# Fitting an antibody to holo-[acyl-carrier-protein] synthase

The binder covers a surface of helices and a short connecting loop on holo-[acyl-carrier-protein] synthase from Streptococcus pyogenes, where charged side chains lie among polar and hydrophobic ones. All structures and outcomes here come from computation, not from laboratory measurement.

Target sequence: MIVGHGIDLQEISAIEKVYQRNPRFAQKILTEQELAIFESFPYKRRLSYLAGRWSGKEAFAKAIGTGIGRLTFQDIEILNDVRGCPILTKSPFKGNSFISISHSGNYVQASVILEDKK

Starting antibody Fv: VH: QVQLVQSGAEVKKPGASVKVSCKGSGYTFKTKDIHWVRQAPGQRLEWIGEIIPLVGGAKYNQKFKGRVTLTVDISASTAYMELSSLRSEDTAVYYCARNQYSSGSYLYFDIWGQGTLVTVSS VL: DVVMTQSPLSLPVTPGEPASISCRSSQSLQDISGKNYLNWYLQKPGQSPQLLIYGASNRASGVPDRFSGSGSGTDFTLKISRVEAEDVGVYYCMQSYDDPYTFGQGTKVEIK

Predicted starting complex, target first:
């Protein structure tokens, strides 16, 4: 049974401004493994990745219904499966989690669906 | 001291595969990414892809997708590049390189392996 | 792909004289804060590439101060104030702004 759904739409340029003003922003948002991936990318892909992970974690927080304020971004990890699709690899939700992240121009959107396990 | 040491030169026939190793020493291997770059005779340097030892994930230049496989053995501090279905145009020197993250988000390759010549001839 | 174009492709020099190498990109490599994602490497004869300059103008550790980088956006320059015999080799620019990472054709610096 689906128990939560969250979406988040984010401007990549807005994330770029925050990132440039705060040298530790990526470290606060990204887990150790996500940060390693982020650091491996050229500049434009770093921004797209960071914005996508921010948006995915915001969408997760909306789906679980607590808002990000009670979760830290470090409690949520989004990596990629063998096909390159984003998957939630770390979260406080015990059921099934599904995530999709899409980019278009200056925007990124994430969708998270939470499903109970029996 | 930090270094990357690659396996020796290889001579292959068309259609074969080659696997080049890159052993890191003098630093914590899992904390730095390994990139692969090749240089064919008379050609510019060409980025092949990267592997992130901490996660085990690889990313490829689309030009090589489907023919190249990057892997890592963290316990041996060694990265591997395997290139399949070799052709004469794959004759090149293959380098591994370590990225260095600098404060402020620059990416550059600070340490390079010595290179591995792969010759593909019929 | 971002196309990187170097000039000249061959640069014969006399030791003690200055040298200058140009690198141009097909798109801007500059972010909104003014940082430029352009690196320079030297490949000496029979050796692997070595880092000289990162971020357009930052000298890598251990690189002599006769090497300097400048430029922004799409136009970049590497200068050697006084060429030494050990500076011979092929110089490459590389961009780290957009996927995939790309290199210039190389500039061969040799003693005439």
């Amino acid at each position: 049974m689906i128990v939560g759904h969250g979406i988040d739409l984010q401007e990549i340029s807005a994330i770029e401004k925050v990132y440039q003003r705060n040298p530790r922003f990526a470290q606060k948002i990204l887990t150790e493994q996500e940060l390693a991936i982020f650091e491996s990318f050229p500049y434009k892909r770093r921004l797209s990745y960071l914005a996508g992970r921010w948006s995915g974690k915001e969408a997760f927080a909306k789906a679980i219904g607590t808002g990000i304020g009670r979760l830290t971004f470090q409690d949520i990890e989004i990596l990629n499966d063998v096909r390159g699709c984003p998957i939630l690899t770390k979260s406080p939700f015990k059921g099934n989690s599904f995530i999709s992240i899409s980019h278009s121009g200056n925007y990124v959107q994430a969708s998270v669906i939470l499903e109970d396990k029996k | 001291q930090v270094q990357l040491v690659q396996s020796g030169a290889e001579v292959k026939k068309p259609g074969a595969s080659v696997k080049v190793s890159c052993k890191g020493s003098g630093y914590t291997f899992k904390t730095k990414d390994i990139h692969w770059v090749r240089q064919a005779p008379g050609q510019r340097l060409e980025w092949i892809g990267e592997i992130i030892p901490l996660v085990g994930g690889a990313k490829y230049n689309q030009k090589f997708k489907g023919r190249v496989t990057l892997t890592v053995d963290i316990s041996a501090s060694t990265a591997y590049m395997e290139l399949s279905s070799l052709r004469s145009e794959d004759t090149a020197v293959y380098y591994c390189a370590r990225n260095q993250y600098s404060s402020g988000s620059y990416l550059y390759f600070d340490i390079w392996g010595q290179g591995t010549l792969v010759t593909v001839s019929s | 792909d971002v196309v990187m174009t170097q000039s000249p492709l061959s640069l014969p020099v006399t030791p003690g004289e200055p040298a200058s190498i140009s690198c141009r990109s097909s798109q801007s490599l500059q972010d909104i804060s003014g940082k430029n994602y352009l690196n320079w490497y030297l490949q000496k004869p029979g050796q692997s590439p070595q880092l000289l300059i990162y971020g357009a103008s930052n000298r890598a550790s251990g690189v002599p101060d006769r090497f300097s980088g400048s430029g922004s956006g799409t136009d970049f320059t590497l200068k050697i104030s006084r060429v030494e015999a050990e500076d011979v080799g092929v110089y490459y620019c590389m961009q780290s702004y957009d996927d995939p990472y790309t290199f210039g054709q190389g500039t061969k610096v040799e003693i005439k």

The prefixes H: and L: mark the binder's heavy and light chains, and unprefixed residues belong to the target. Numbering is sequential along each chain. The starting design is the first running best.

## Variant 1

Problem: What follows from changing H:tyrosine 101 to leucine and H:serine 105 to glycine, both in CDR-H3?

Solution: The modelled interface improves, and both replacements are kept. H:Tyr101 lies against Glu39 and Arg46, whereas leucine retains only Glu39. Glycine gives up serine's contact with Tyr19 but preserves the backbone hydrogen bond to Arg46. Smaller side chains may let the loop settle more comfortably, though neither replacement can be credited alone.

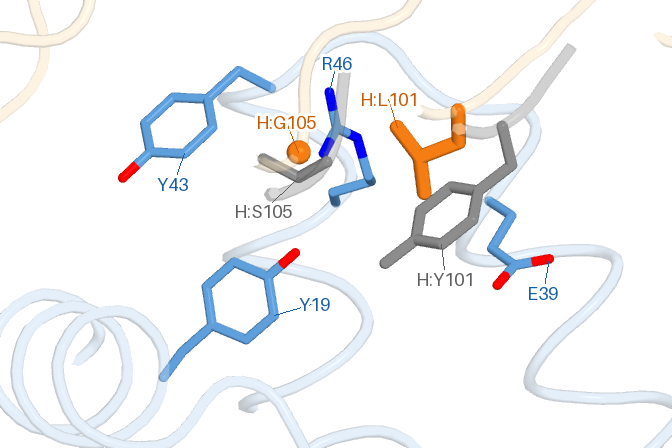
H:tyrosine 101 to leucine and H:serine 105 to glycine, with old side chains gray, new ones orange, and target Tyr19, Glu39, Tyr43 and Arg46 blue. Each close-up shows one of several predicted models, with close polar atoms joined by dashes; the text counts only contacts that most of the models share.

## Variant 2

Problem: How does the design respond to H:aspartate 33 to threonine in CDR-H1, with H:serine 103 to aspartate in CDR-H3?

Solution: It ranks higher and becomes the running best. H:Asp33 only grazes Ala36 and Ser40, while threonine rests against Ser40, where a neutral side chain is plausibly easier to bury. Neither residue at H:103 makes a lasting contact in this model. Among other shifts, H:Asn99 gains a hydrogen bond to the Glu39 backbone. Each replacement's share is unknown.

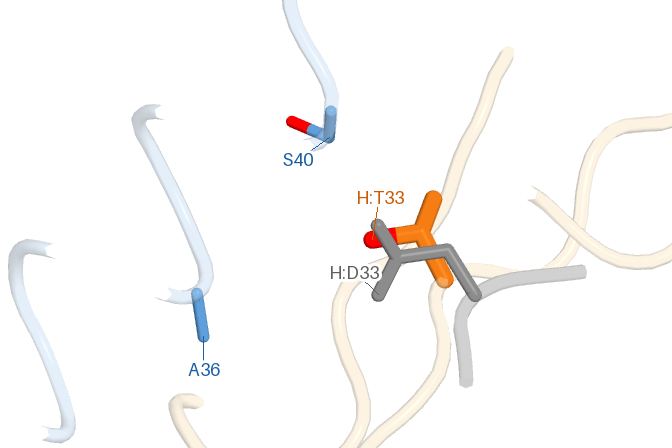
H:aspartate 33 to threonine, beside target Ala36 and Ser40.

## Variant 3

Problem: What is the combined effect of H:threonine 31 to lysine in CDR-H1, H:glycine 56 to arginine in CDR-H2, and L:isoleucine 32 to serine in CDR-L1?

Solution: Predicted affinity is higher, and all three carry forward. L:Ile32 presses a hydrophobic group against charged Glu16 and Lys17. Serine instead hydrogen-bonds to Glu16 and Gln20, which seems better suited to this polar helix, although L:Ser33 and L:Lys35 lose their bonds to Gln20. H:Lys31 just reaches Glu32, H:Leu101 now meets Arg46, and H:56 has no stable contact before or after. The gain belongs to the set.

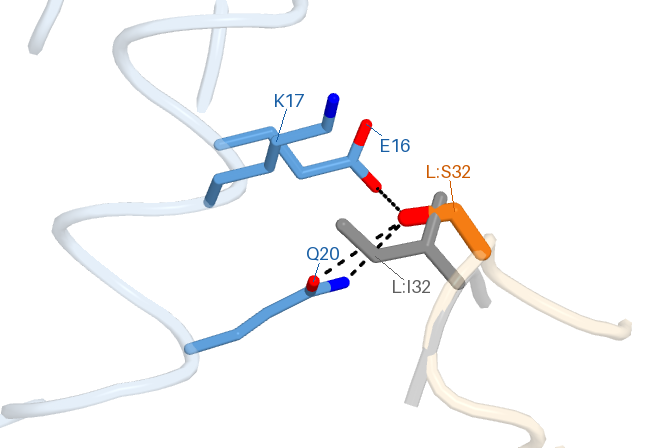
L:isoleucine 32 to serine, with target Glu16, Lys17 and Gln20.

## Variant 4

Problem: In CDR-H3, what does H:asparagine 99 to lysine do?

Solution: The modelled interface deteriorates sharply, so asparagine stays. Lysine keeps the hydrogen bond to the Glu39 backbone and adds packing against Glu39 and Ser40. However, H:Leu101 loses Arg46 and H:Leu107 loses Ser40. The longer, charged side chain probably crowds its neighbours, so a nearby glutamate is not reason enough to add a lysine.

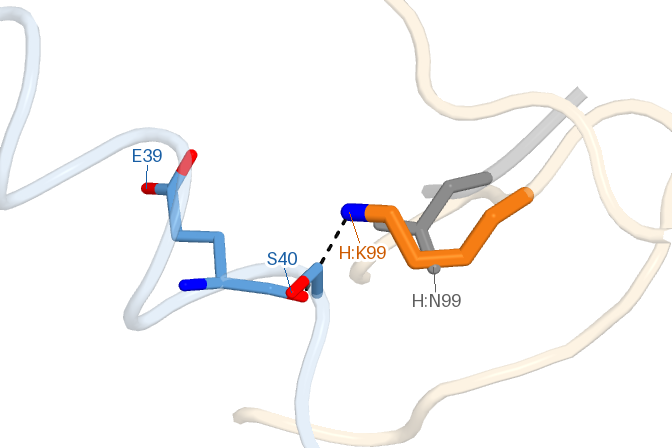
H:asparagine 99 to lysine, near target Glu39 and Ser40.

## Variant 5

Problem: Where does the design rank with H:leucine 54 to methionine in CDR-H2 and L:aspartate 99 to tryptophan in CDR-L3?

Solution: It ranks about level, and neither is adopted. Methionine covers Glu32, Gln33 and Ala36 as leucine does. Tryptophan keeps the Pro42 contact and exchanges aspartate's salt bridge to Arg45 for packing against Phe41 and Arg45. Salt bridges appear from L:Asp98 to Arg45 and from H:Lys31 to Glu32, while L:Tyr97 loses its backbone bond to Tyr43. These gains and losses may cancel.

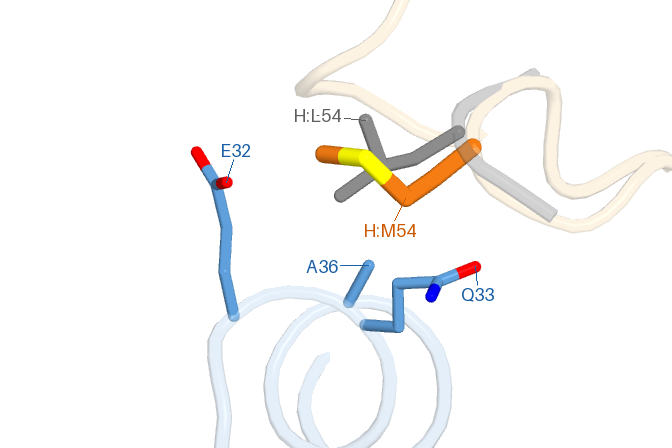
H:leucine 54 to methionine, with target Glu32, Gln33 and Ala36.

## Variant 6

Problem: What comes of H:glycine 57 to glutamine in CDR-H2?

Solution: Predicted affinity is essentially unchanged, and glycine remains. Glycine has no persistent contact, and glutamine merely brushes Ile37 and Asn80, while H:Lys59 picks up Arg45. The position appears to have room for a side chain but little for glutamine to grip.

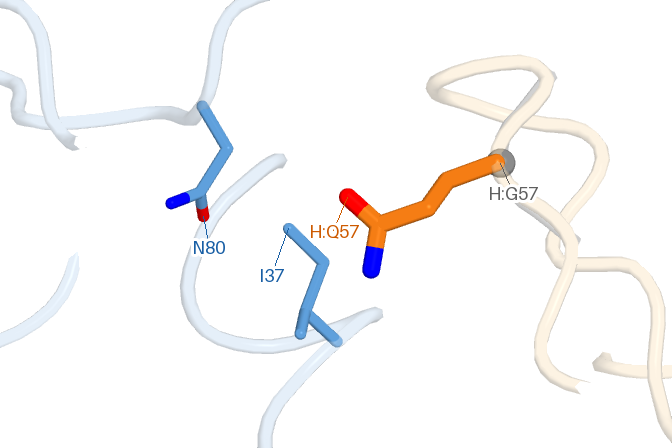
H:glycine 57 to glutamine, near target Ile37 and Asn80.

## Variant 7

Problem: How do L:serine 32 to asparagine and L:tyrosine 37 to phenylalanine fare together in CDR-L1?

Solution: The modelled interface holds about steady, leaving the running best in place. Asparagine keeps the hydrogen bond to Glu16 and leans against that residue, but lacks serine's bond to Gln20. Either aromatic ring at L:37 meets Tyr43. A level result cannot distinguish two neutral replacements from two opposing ones.

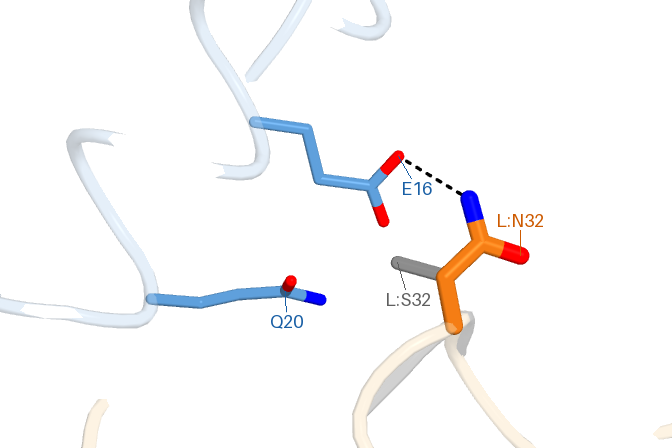
L:serine 32 to asparagine, beside target Glu16 and Gln20.

## Variant 8

Problem: What happens when H:valine 55 to glutamine in CDR-H2 accompanies L:serine 32 to asparagine?

Solution: This variant ranks lower and is set aside. H:Val55 sits against Gln33 and Ile37. Glutamine keeps Ile37 but leaves Gln33, reaching Leu79 and hydrogen-bonding to the Asn80 backbone. H:Ile52 loses Ala36 and Ser40, H:Leu54 loses Glu32, and L:Asn32 again lacks the Gln20 bond. New polar contacts, including a salt bridge from H:Glu50 to Arg45, apparently fail to compensate. Either replacement could be responsible.

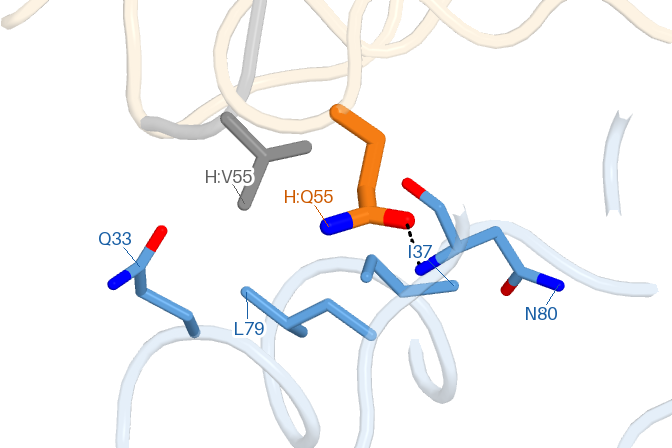
H:valine 55 to glutamine, with target Gln33, Ile37, Leu79 and Asn80.

## Variant 9

Problem: What does L:tyrosine 37 to phenylalanine do alone?

Solution: Predicted affinity is higher, making this the running best. Both rings lie against Tyr43, so the contacts do not explain the gain. Removing the hydroxyl may spare the cost of burying a polar group. By comparison, L:Asn32 seems to have cancelled this benefit in variant 7.

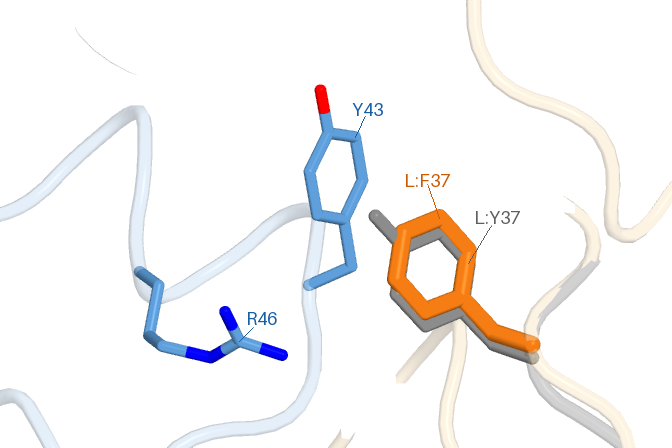
L:tyrosine 37 to phenylalanine, beside target Tyr43 and Arg46.

## Variant 10

Problem: How does L:serine 33 to valine in CDR-L1 affect the design?

Solution: The modelled interface deteriorates, and serine is retained. Both side chains touch Gln20, but the surrounding hydrogen bonds rearrange: L:Ser32 loses Gln20 and gains a backbone bond to Glu16, while L:Lys35 bonds to Gln20. A salt bridge from H:Asp103 to Arg24, present in the running best, also disappears. A branched, nonpolar group may fit this polar patch poorly.

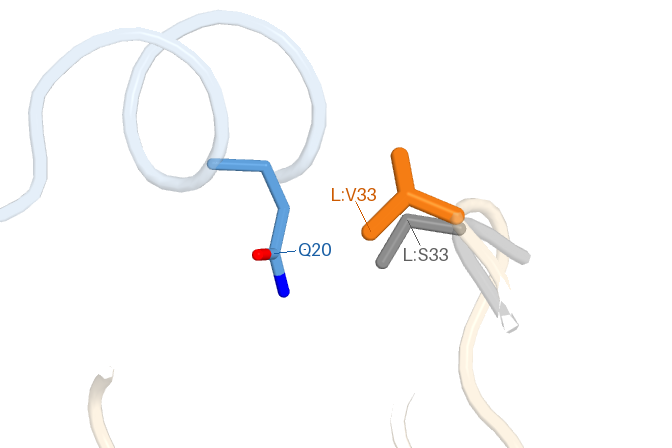
L:serine 33 to valine, next to target Gln20.

## Variant 11

Problem: At the same position, what results from L:serine 33 to histidine?

Solution: The design ranks far lower, so serine stays. Histidine still contacts Gln20, and the bridge from H:Asp103 to Arg24 is again lost, while H:Val55 gains Leu79 and H:Lys59 gains Arg45. These shifts hardly account for so large a drop. Taken with valine, the result suggests that this position needs a small side chain.

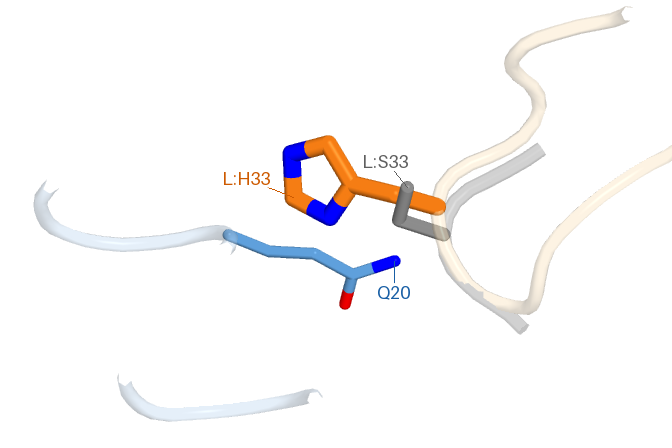
L:serine 33 to histidine, next to target Gln20.

## Variant 12

Problem: What is the effect of pairing H:glycine 57 to glutamine with L:aspartate 31 to serine in CDR-L1?

Solution: Predicted affinity stays about the same, and neither carries forward. H:Gln57 again skims Ile37 and Asn80. Serine removes a negative charge near Glu16 and keeps the Gln20 hydrogen bond and Tyr43 packing, but loses aspartate's bond to Tyr43. Its CDR-L1 neighbours gain hydrogen bonds, while CDR-H3 loses the H:Leu101 contact with Arg46 and the Arg24 bridge. Relief of repulsion may help balance those losses.

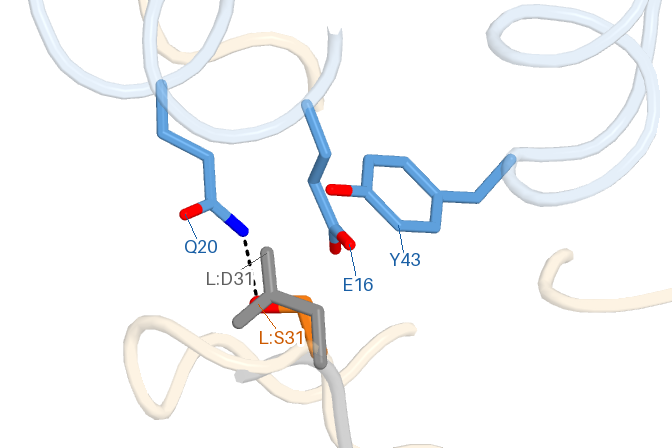
L:aspartate 31 to serine, with target Glu16, Gln20 and Tyr43.

## Variant 13

Problem: What follows from H:lysine 31 to threonine, which restores the starting residue?

Solution: Predicted affinity is lower, and lysine is kept. Lysine lightly touches Glu32, whereas threonine makes no stable contact. This isolates a benefit of H:Lys31, plausibly its attraction to the glutamate. The Arg24 bridge also vanishes, but variant 12 loses it without a net penalty, so it is an uncertain explanation.

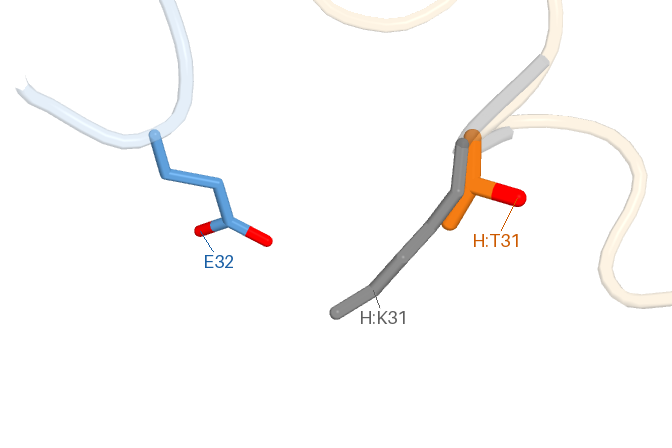
H:lysine 31 to threonine, near target Glu32.

## Variant 14

Problem: How do H:asparagine 99 to threonine and H:glycine 104 to tryptophan, both in CDR-H3, compare with the running best?

Solution: The pair ranks about equal and is not adopted. Threonine loses the hydrogen bond to the Glu39 backbone and scarcely reaches that residue. Tryptophan, like glycine, only grazes Pro23. Unless the replacements offset each other, that bond is dispensable, which fits lysine's length or charge being the trouble in variant 4.

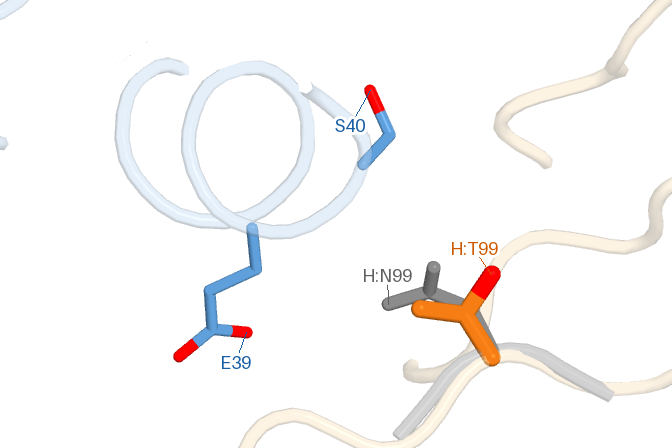
H:asparagine 99 to threonine, with target Glu39 and Ser40.

## What this target wants from a binder

Variant 9 is the overall best and ranks far higher than the start. It carries the replacements H:Lys31, H:Thr33, H:Arg56, H:Leu101, H:Asp103, H:Gly105, L:Ser32 and L:Phe37, and its interface is predicted with confidence.

Final sequence: VH: QVQLVQSGAEVKKPGASVKVSCKGSGYTFKKKTIHWVRQAPGQRLEWIGEIIPLVRGAKYNQKFKGRVTLTVDISASTAYMELSSLRSEDTAVYYCARNQLSDGGYLYFDIWGQGTLVTVSS VL: DVVMTQSPLSLPVTPGEPASISCRSSQSLQDSSGKNFLNWYLQKPGQSPQLLIYGASNRASGVPDRFSGSGSGTDFTLKISRVEAEDVGVYYCMQSYDDPYTFGQGTKVEIK

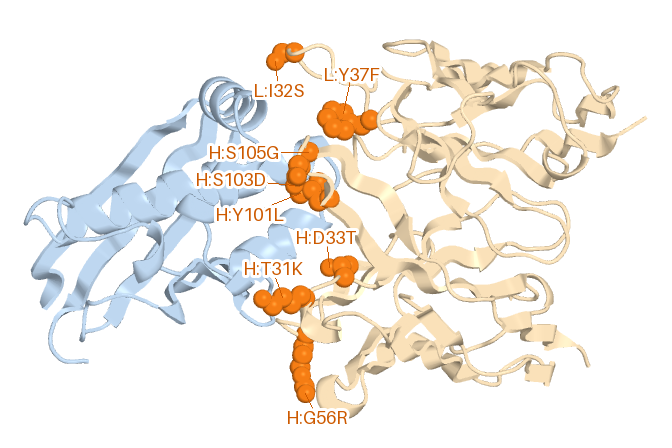
The whole final complex, with the target pale blue, the binder pale orange and side chains that differ from the start as orange spheres.

Along the helix from Glu32 to Ser40, the predictions favor mostly hydrophobic packing from H:Ile52, H:Leu54, H:Val55, H:Leu101 and H:Leu107, with neutral H:Thr33 against Ser40. They also favor lysine at H:31, near Glu32, and a compact, uncharged residue at H:99.

Around the target's loop and the start of the next helix, the favored design relies on hydrogen bonds involving backbone: L:Tyr101 to Ser40, L:Ser96 to Tyr43, L:Tyr97 to Tyr43 and Lys44, and H:Gly105 to Arg46. Phenylalanine at L:37 is preferred over tyrosine against Tyr43. Acidic L:Asp98 and H:Asp103 pair with Lys44 and Arg24, though neither is tested alone. Facing Gln20, the models favor small, polar serines at L:32 and L:33.

The predictions argue most strongly against lysine at H:99 and histidine at L:33. They also disfavor valine at L:33, and glutamine at H:55 combined with asparagine at L:32. Added bulk at H:57, H:104 or L:99 brings no predicted gain in the combinations tried.